User: How does a small protein grip a site that combines a β-strand, whose backbone needs hydrogen-bond partners, with greasy side chains bordered by charges? The target is TfoX, a positive regulator of competence from Vibrio, and the sequence may cover just one domain.

Target: MFGGFGIFSDGNIFALISKGKVFLRIPETNVAETPIEQRFSYEKQGQIVTTRYQSFEPDSDEQLVKDCRTALDQAMQEKELQQNNDVVRIKDLPNMKYTTERMLAKAGIKTIGLLRVRGAVGAYRALAKCHKNVSEQLLWQIEGALTGMHWMVIPDKRKKELLAKVRR

Starting minibinder, 66 residues: NIIPIFAFFKDENGEERYVYFPFDKDTIREDPDEMERILKEYLKGNISEEDFELLVDFIRKLVAAQ

The two are predicted to dock like this:
């Protein structure tokens, strides 16, 4: 089972802390060449899942910062590319899962394109018409899905703006 | 430019848990002991002492280098 702490900057995860070690995100171009024994791995449903996070032991604090900056910059770059090219279903967006996709589909929002057109406020209102007791957290999860960030890192000011729009 | 925002993304039961910290680099730089105290309280019971010390040390180094 996977347990640990993700390190984020501006909504981009670039490092993990788990079991007394720090791991840095491996850029897509380097994944195939990174030795598996250096990667963070965990067991899920009886299978070993090998991640794209690599143990690292910097030679100095300066090297630590440089490598973290590089990992963050590459994560940001890849996120922009993936948002343009690879995500095909709502469940594959950040913060989303199969159940959320099903709820949105029942509310008439079956595609990422429709979700973008409706925006987080419009989608939340549609969900509220079709389902009982739709949580405020779902509003922020949809906003994060559309902006490419984990919902918890959305600024509090923006969260309040979204709630205000929904309640009008 | 690196502003650490912490998340606990899965516990031992597979449940996602996320912790938002309203700290930016300037807040952390001004009072790192207060940052550590708040993190300890928020993460109490959900982080090993070893991982907590590593987390705090990692954050302090990143902020100090900016």
């Amino acid at each position: 089972m996977f347990g640990g702490f993700g390190i984020f900057s501006d909504g981009n995860i670039f490092a993990l802390i788990s079991k007394g070690k720090v791991f840095l995100r491996i850029p897509e171009t380097n994944v195939a060449e990174t030795p598996i024994e250096q990667r963070f791995s965990y067991e899920k449903q009886g299978q070993i899942v090998t991640t794209r996070y690599q143990s690292f032991e910097p030679d100095s604090d300066e090297q630590l910062v440089k490598d973290c900056r590089t990992a963050l910059d590459q994560a940001m770059q890849e996120k922009e590319l993936q948002q343009n090219n690879d995500v095909v279903r709502i469940k594959d967006l950040p913060n989303m899962k199969y159940t959320t996709e099903r709820m949105l589909a029942k509310a008439g929002i079956k595609t990422i394109g429709l979700l973008r057109v409706r925006g987080a406020v419009g989608a939340y209102r549609a969900l509220a018409k079709c389902h009982k007791n739709v949580s405020e957290q779902l509003l922020w999860q949809i906003e994060g899905a559309l902006t490419g960030m984990h919902w918890m890192v959305i600024p509090d000011k923006r969260k309040k703006e979204l709630l205000a729009k929904v309640r009008r | 430019n690196i502003i650490p925002i912490f998340a606990f993304f899965k516990d031992e039961n597979g449940e996602e848990r996320y912790v938002y910290f309203p700290f930016d680099k300037d807040t952390i730089r001004e009072d790192p002991d207060e940052m550590e105290r708040i993190l300890k309280e928020y993460l109490k019971g959900n982080i090993s002492e070893e991982d907590f010390e590593l987390l705090v040390d990692f954050i302090r180094k990143l902020v100090a280098a900016q």

Expert: This design uses both a strand and a helix. Its first strand pairs with the target's backbone at G6 and F8. Its third helix lays L54, L55, F58 and L62 across a patch that includes target I7, I17, V22, L64 and C68, with binder D51 and K61 making polar contacts on either side. All structures and binding effects here are computed estimates, which only experiments could confirm.

User: With that design as the baseline, what does F58L do?

Expert: Predicted binding is about the same, so the baseline stays. On the third helix, F58 touches target I7, A15, I17, V22, L64 and C68. Leucine reaches only I7, I17 and L64, but apparently supplies enough hydrophobic bulk to stand in for the ring.

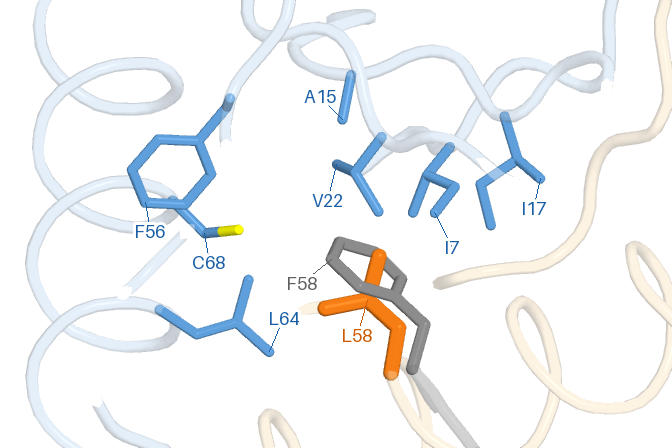
F58L is shown with the old side chain in gray, the new one in orange, and target residues including I7, I17 and L64 in blue. Here and below, any dashes link polar atoms that lie close in one sampled model; the text follows the consensus of the predictions, so the two can differ.

User: What about E50K/L62R?

Expert: That mutant scores far below the baseline and is dropped. Before the changes, both in the third helix, E50 rests against target G20 and L62 sits among target F14, L64, V65 and C68. Afterward the binder cannot be placed reliably. Putting a charge in that nonpolar spot is a plausible cause, though the charge reversal at 50 may contribute.

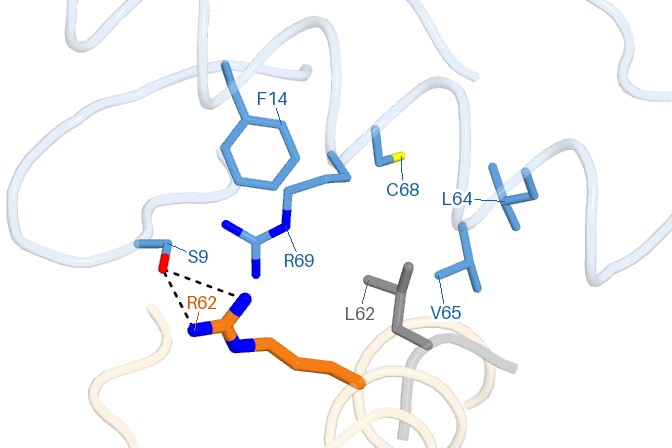
L62R is shown beside target F14, L64, V65 and C68.

User: And F58K?

Expert: It brings a large predicted loss. The complex is too uncertain to give new contacts, but this single change isolates the position. Lysine probably fails where leucine passes because its charged tip would have to shed water among target I7, I17 and V22, which offer nothing in return.

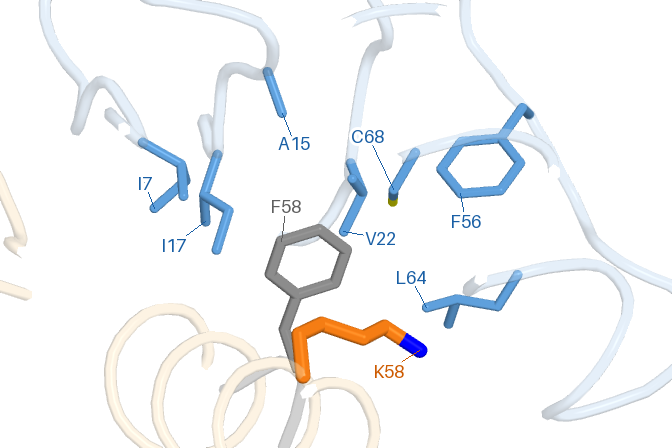
F58K is laid onto the earlier design's pose, near target I7, I17, V22 and L64.

User: How does I2L/F58H/K61Q fare?

Expert: Predicted binding is much weaker, with no dependable arrangement of the two chains. In the baseline, first-strand I2 only grazes the target, F58 fills the hydrophobic pocket, and K61 forms a salt bridge with target D61. A polar histidine in the pocket and the loss of that charge pair could both hurt.

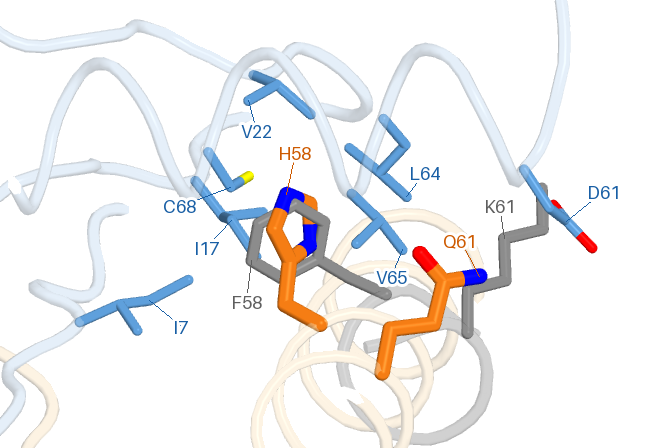
F58H and K61Q are shown with target I7, I17, D61 and L64.

User: What happens with E16D?

Expert: It gives a predicted gain and becomes the baseline. This second-strand side chain gets shorter while keeping its charge, and neither version has a lasting contact with the target. Elsewhere, binder F58 loses touch with target A15. The contacts do not explain the gain.

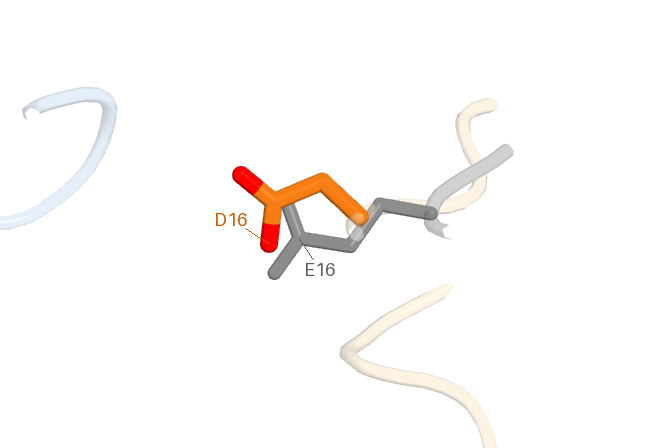
E16D is shown with no target residue close enough to draw.

User: With D16 in place, what does F8A do?

Expert: The mutant scores about level with the baseline and is not kept. Binder F8, on the first strand, leans on target F5, whereas alanine only skims G4, F5 and G6. Binder F9 also loses contact with target G4 and L16. In this pose, the ring at 8 seems dispensable.

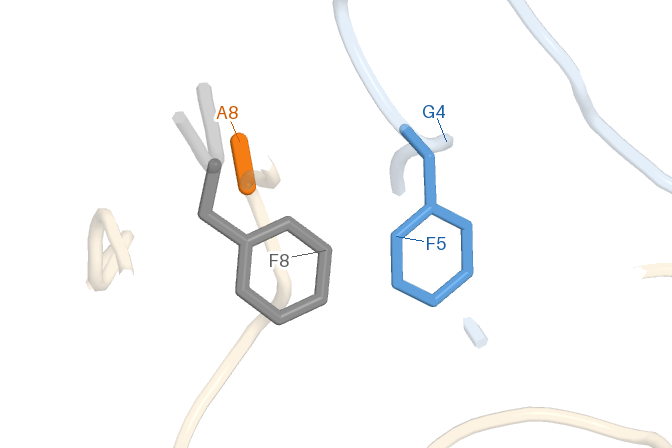
F8A is shown next to target G4 and F5.

User: And P4V/F6Q?

Expert: Predicted binding is far stronger, and both first-strand changes carry forward. P4 only brushes the target, while V4 packs against target F8 and hydrogen-bonds to its backbone. F6 lies against target I7, while Q6 pairs with the backbone of target G6 and touches F8. The binder shifts, and its N1 and I2 gain hydrogen bonds to target D10.

Proline lacks the backbone NH used in strand pairing, so replacing it may let the strands align more favorably. The changes come together, so the credit cannot be divided.

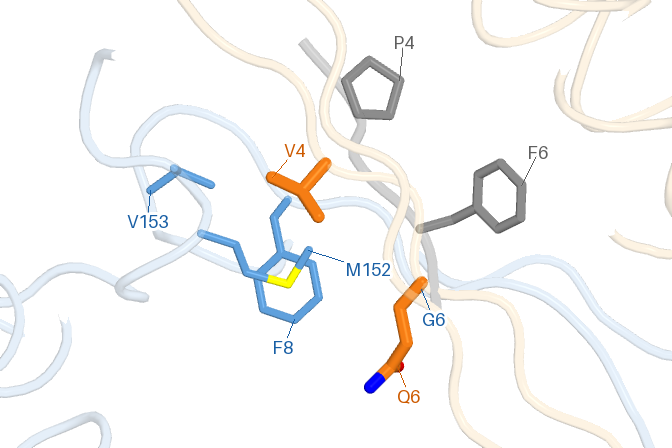
P4V and F6Q are shown with the old binder laid onto the new pose, near target G6, F8, M152 and V153.

User: From there, what about K61H/Q66Y?

Expert: The pair is computed to be unfavorable and is set aside. H61 hydrogen-bonds to target D61 and touches L64, but the salt bridge is gone. At the binder's end, Y66 packs against target R69, which glutamine hardly reaches. Histidine is mostly neutral, so the added packing may not repay the lost charge attraction.

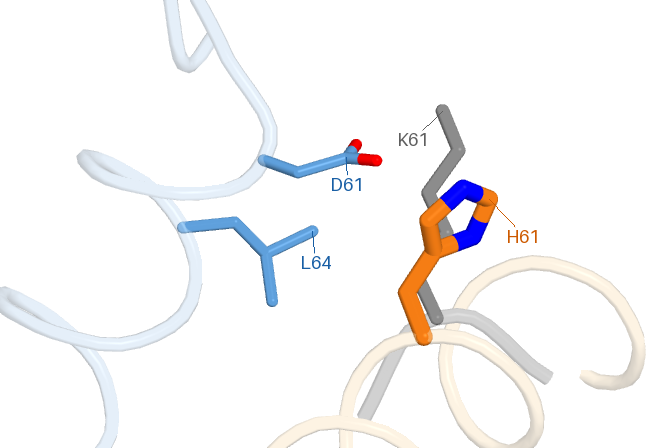
K61H is shown alongside target D61 and L64.

User: What does F9I/L43W do?

Expert: It scores below the baseline. First-strand position 9 stays peripheral, trading a faint touch on target F2 and G3 for one on M1. In the second helix, L43 rests on target F5, but tryptophan holds no consistent contact. The larger ring may not fit where leucine does.

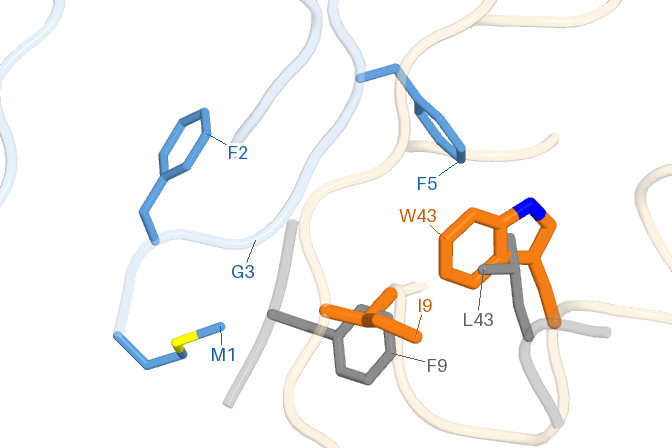
L43W and F9I are shown with target M1, F2, G3 and F5.

User: And F52M?

Expert: Predicted binding is essentially unchanged, so F52 stays. In the third helix, flexible methionine settles against target F5, which the phenylalanine only grazes. Binder I47 and D51 also pick up target G3 and I17, respectively. Extra contacts need not add up to a gain.

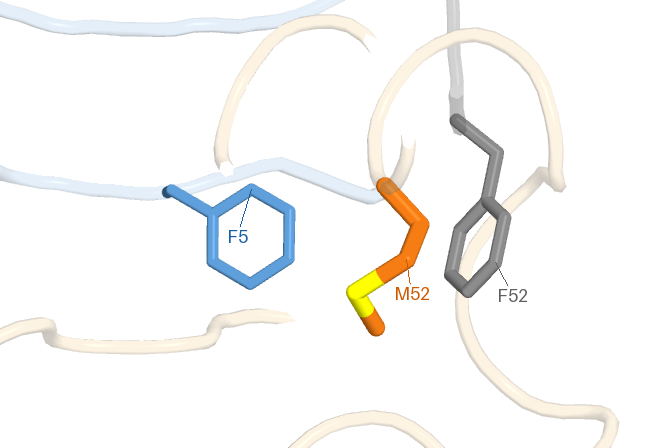
F52M is shown beside target F5.

User: How about L55V/K61R/A64L?

Expert: This is a predicted gain, and all three third-helix changes join the baseline. V55 keeps leucine's contacts with target F5 and I17. R61 preserves the salt bridge to target D61 and adds packing on target L64, while the binder's own L64 finds no regular partner.

Elsewhere, binder I3, F8 and L62 gain contacts with target I7, L16 and L64, respectively, and the hydrogen bonds to target D10 disappear. Arginine's combination of charge and reach may help, but its share is not isolated.

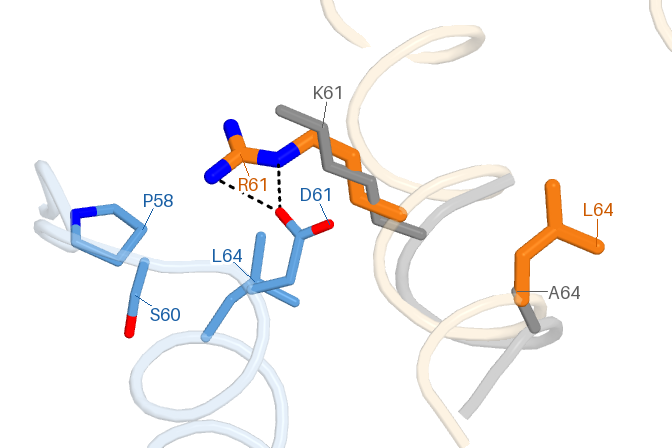
K61R and A64L are shown near target P58, S60, D61 and L64.

User: What comes of I2Y/F58V?

Expert: Predicted binding is weaker, and the baseline holds. Y2 makes a backbone hydrogen bond to target D10 that I2 lacks, but of the whole pocket around F58, valine reaches only target I17. Since leucine is tolerated in the starting design, the likely problem is that valine is too short.

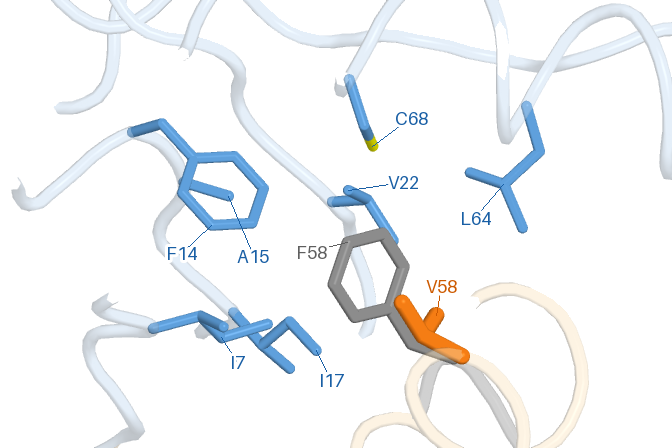
F58V is shown among target I7, A15, I17, V22, L64 and C68.

User: What about A7G/F9M/F52R?

Expert: The mutant is computed to be unfavorable. First-strand A7 rests on target F5, which glycine merely skims, and M9 loses phenylalanine's faint touch on target F2 and G3. R52 does reach target F5, but brings a charge to a nonpolar spot. That charge, or a strand loosened by glycine, could account for the loss.

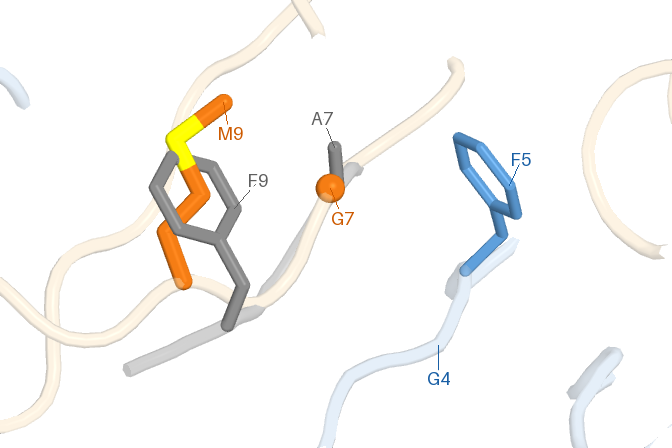
A7G and F9M are shown with the old binder laid onto the new pose, near target G4 and F5.

User: And I2V/A7T/L62F?

Expert: Together they give a predicted loss. V2 hydrogen-bonds with target D10, and T7 keeps alanine's contact with target F5 while adding F2 and a hydrogen bond to G4. Binder F8, however, loses its own backbone bond to that glycine. F62 gives up target V65 and extends to R69 and L72. Either disturbed strand pairing or an oversized side chain at 62 could be responsible.

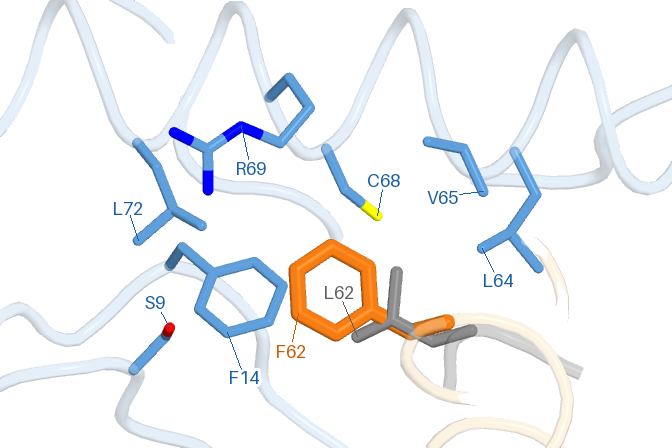
L62F is shown with target F14, L64, V65, C68, R69 and L72.

User: How does D51S/L54Y/Q66M fare?

Expert: It scores far below the baseline. D51 touches target S18 and hydrogen-bonds to the backbone of the loop at K19 and G20, and serine loses all of that. Y54 keeps leucine's contacts with target I17, G20 and K21 and adds V22, while position 66 remains marginal. A carboxylate suits exposed backbone NH groups, so losing it is a likely cause, though tyrosine's bulk may also matter.

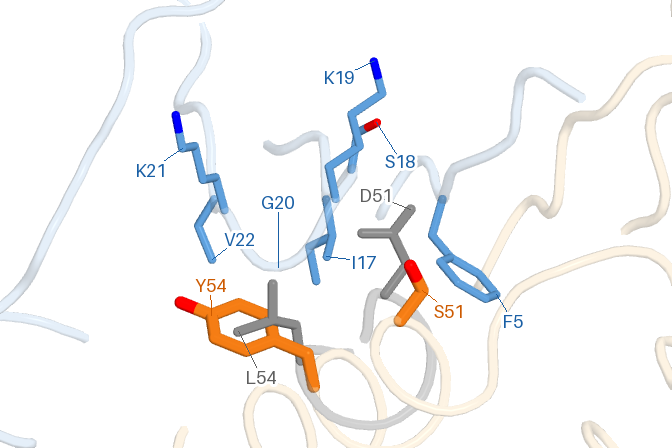
D51S and L54Y are shown near target I17, S18, K19, G20, K21 and V22.

User: What happens with I3L/K10Y/D51E?

Expert: Predicted binding is weaker. In the first strand, position 3 moves from target I7 to S9, and Y10 pairs with target M1 and touches G3 and Y42, where lysine has no lasting partner. E51 keeps the loop hydrogen bonds but trades target S18 for F2, and binder E50 slips off target G20. The longer acid may displace the helix, but the contacts give no clear explanation.

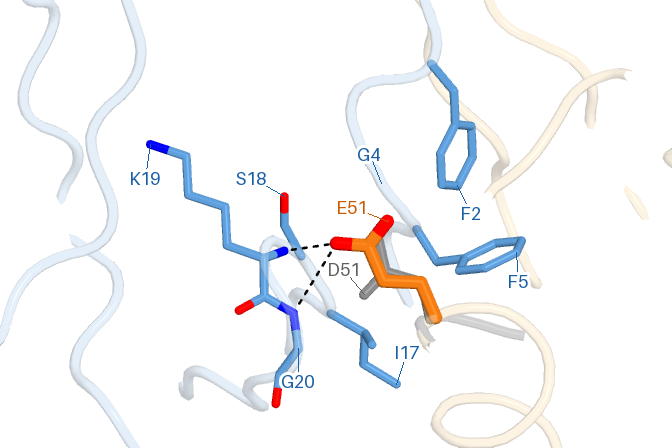
D51E is shown beside target F2, S18, K19 and G20.

User: And I5V/Q6E/F9Y?

Expert: These first-strand changes are computed to be roughly neutral and are not kept. V5 still lies against target F5 and I7, E6 retains glutamine's backbone bond to target G6 and its contact with F8, and position 9 stays at the fringe. The strand pairing seems to tolerate these similar side chains.

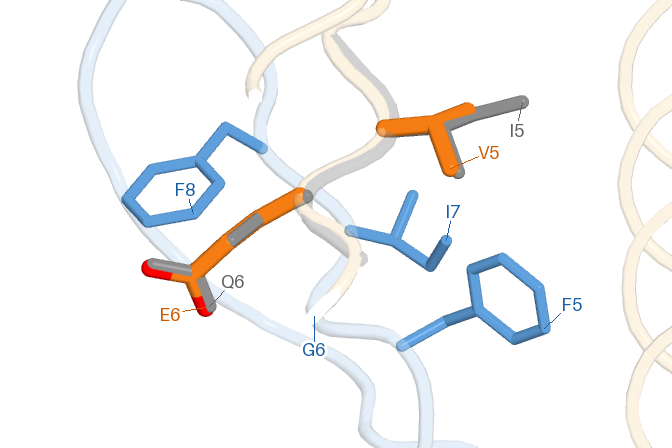
I5V and Q6E are shown along target F5, G6, I7 and F8.

User: What does Q6R/F9Y/I59F do?

Expert: It causes a large predicted loss. R6 keeps glutamine's contacts, and Y9 now packs against target F2. In the third helix, I59 rests on target I7, but phenylalanine there holds no contact, and binder F8 loses target F2 and F5. Since F9Y also appears in the neutral mutant, suspicion falls on the bulk at 59 or the positive charge at 6.

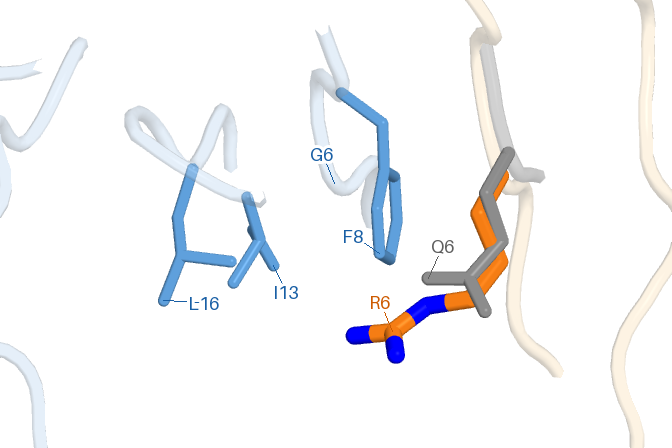
Q6R is shown near target G6, F8, I13 and L16.

User: Which design comes out best overall?

Expert: The one carrying P4V/F6Q/E16D/L55V/K61R/A64L. Its predicted binding is far stronger than the starting design's, and its interface is modelled with confidence.

Final sequence: NIIVIQAFFKDENGEDRYVYFPFDKDTIREDPDEMERILKEYLKGNISEEDFELVVDFIRRLVLAQ

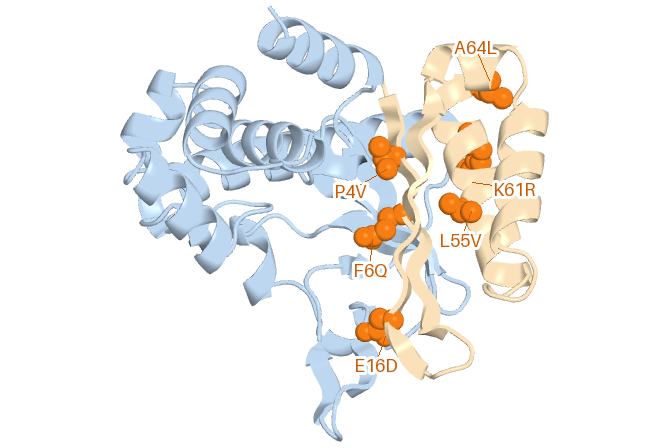
The final complex is shown with the target in pale blue, the binder in pale orange, and side chains that differ from the start as orange spheres.

User: So what does this target want from a binder?

Expert: The predictions favor a strand whose positions 4, 6 and 8 pair with the backbone of target F8, G6 and G4, with nonpolar binder residues at 5, 7, 43, 47 and 55 surrounding target F5. On the third helix, they favor phenylalanine or leucine at 58, flanked by aliphatic side chains at 54, 55, 59 and 62. At the edges, they favor aspartate at 51 for the target's K19 and G20 backbone, and arginine or lysine at 61 for target D61.

The clearest thing to avoid is lysine in the pocket at 58. Mutants with several changes also argue, less directly, against histidine or valine there, proline at 4, arginine at 62, replacing D51, and aromatic rings at 43, 59 or 62.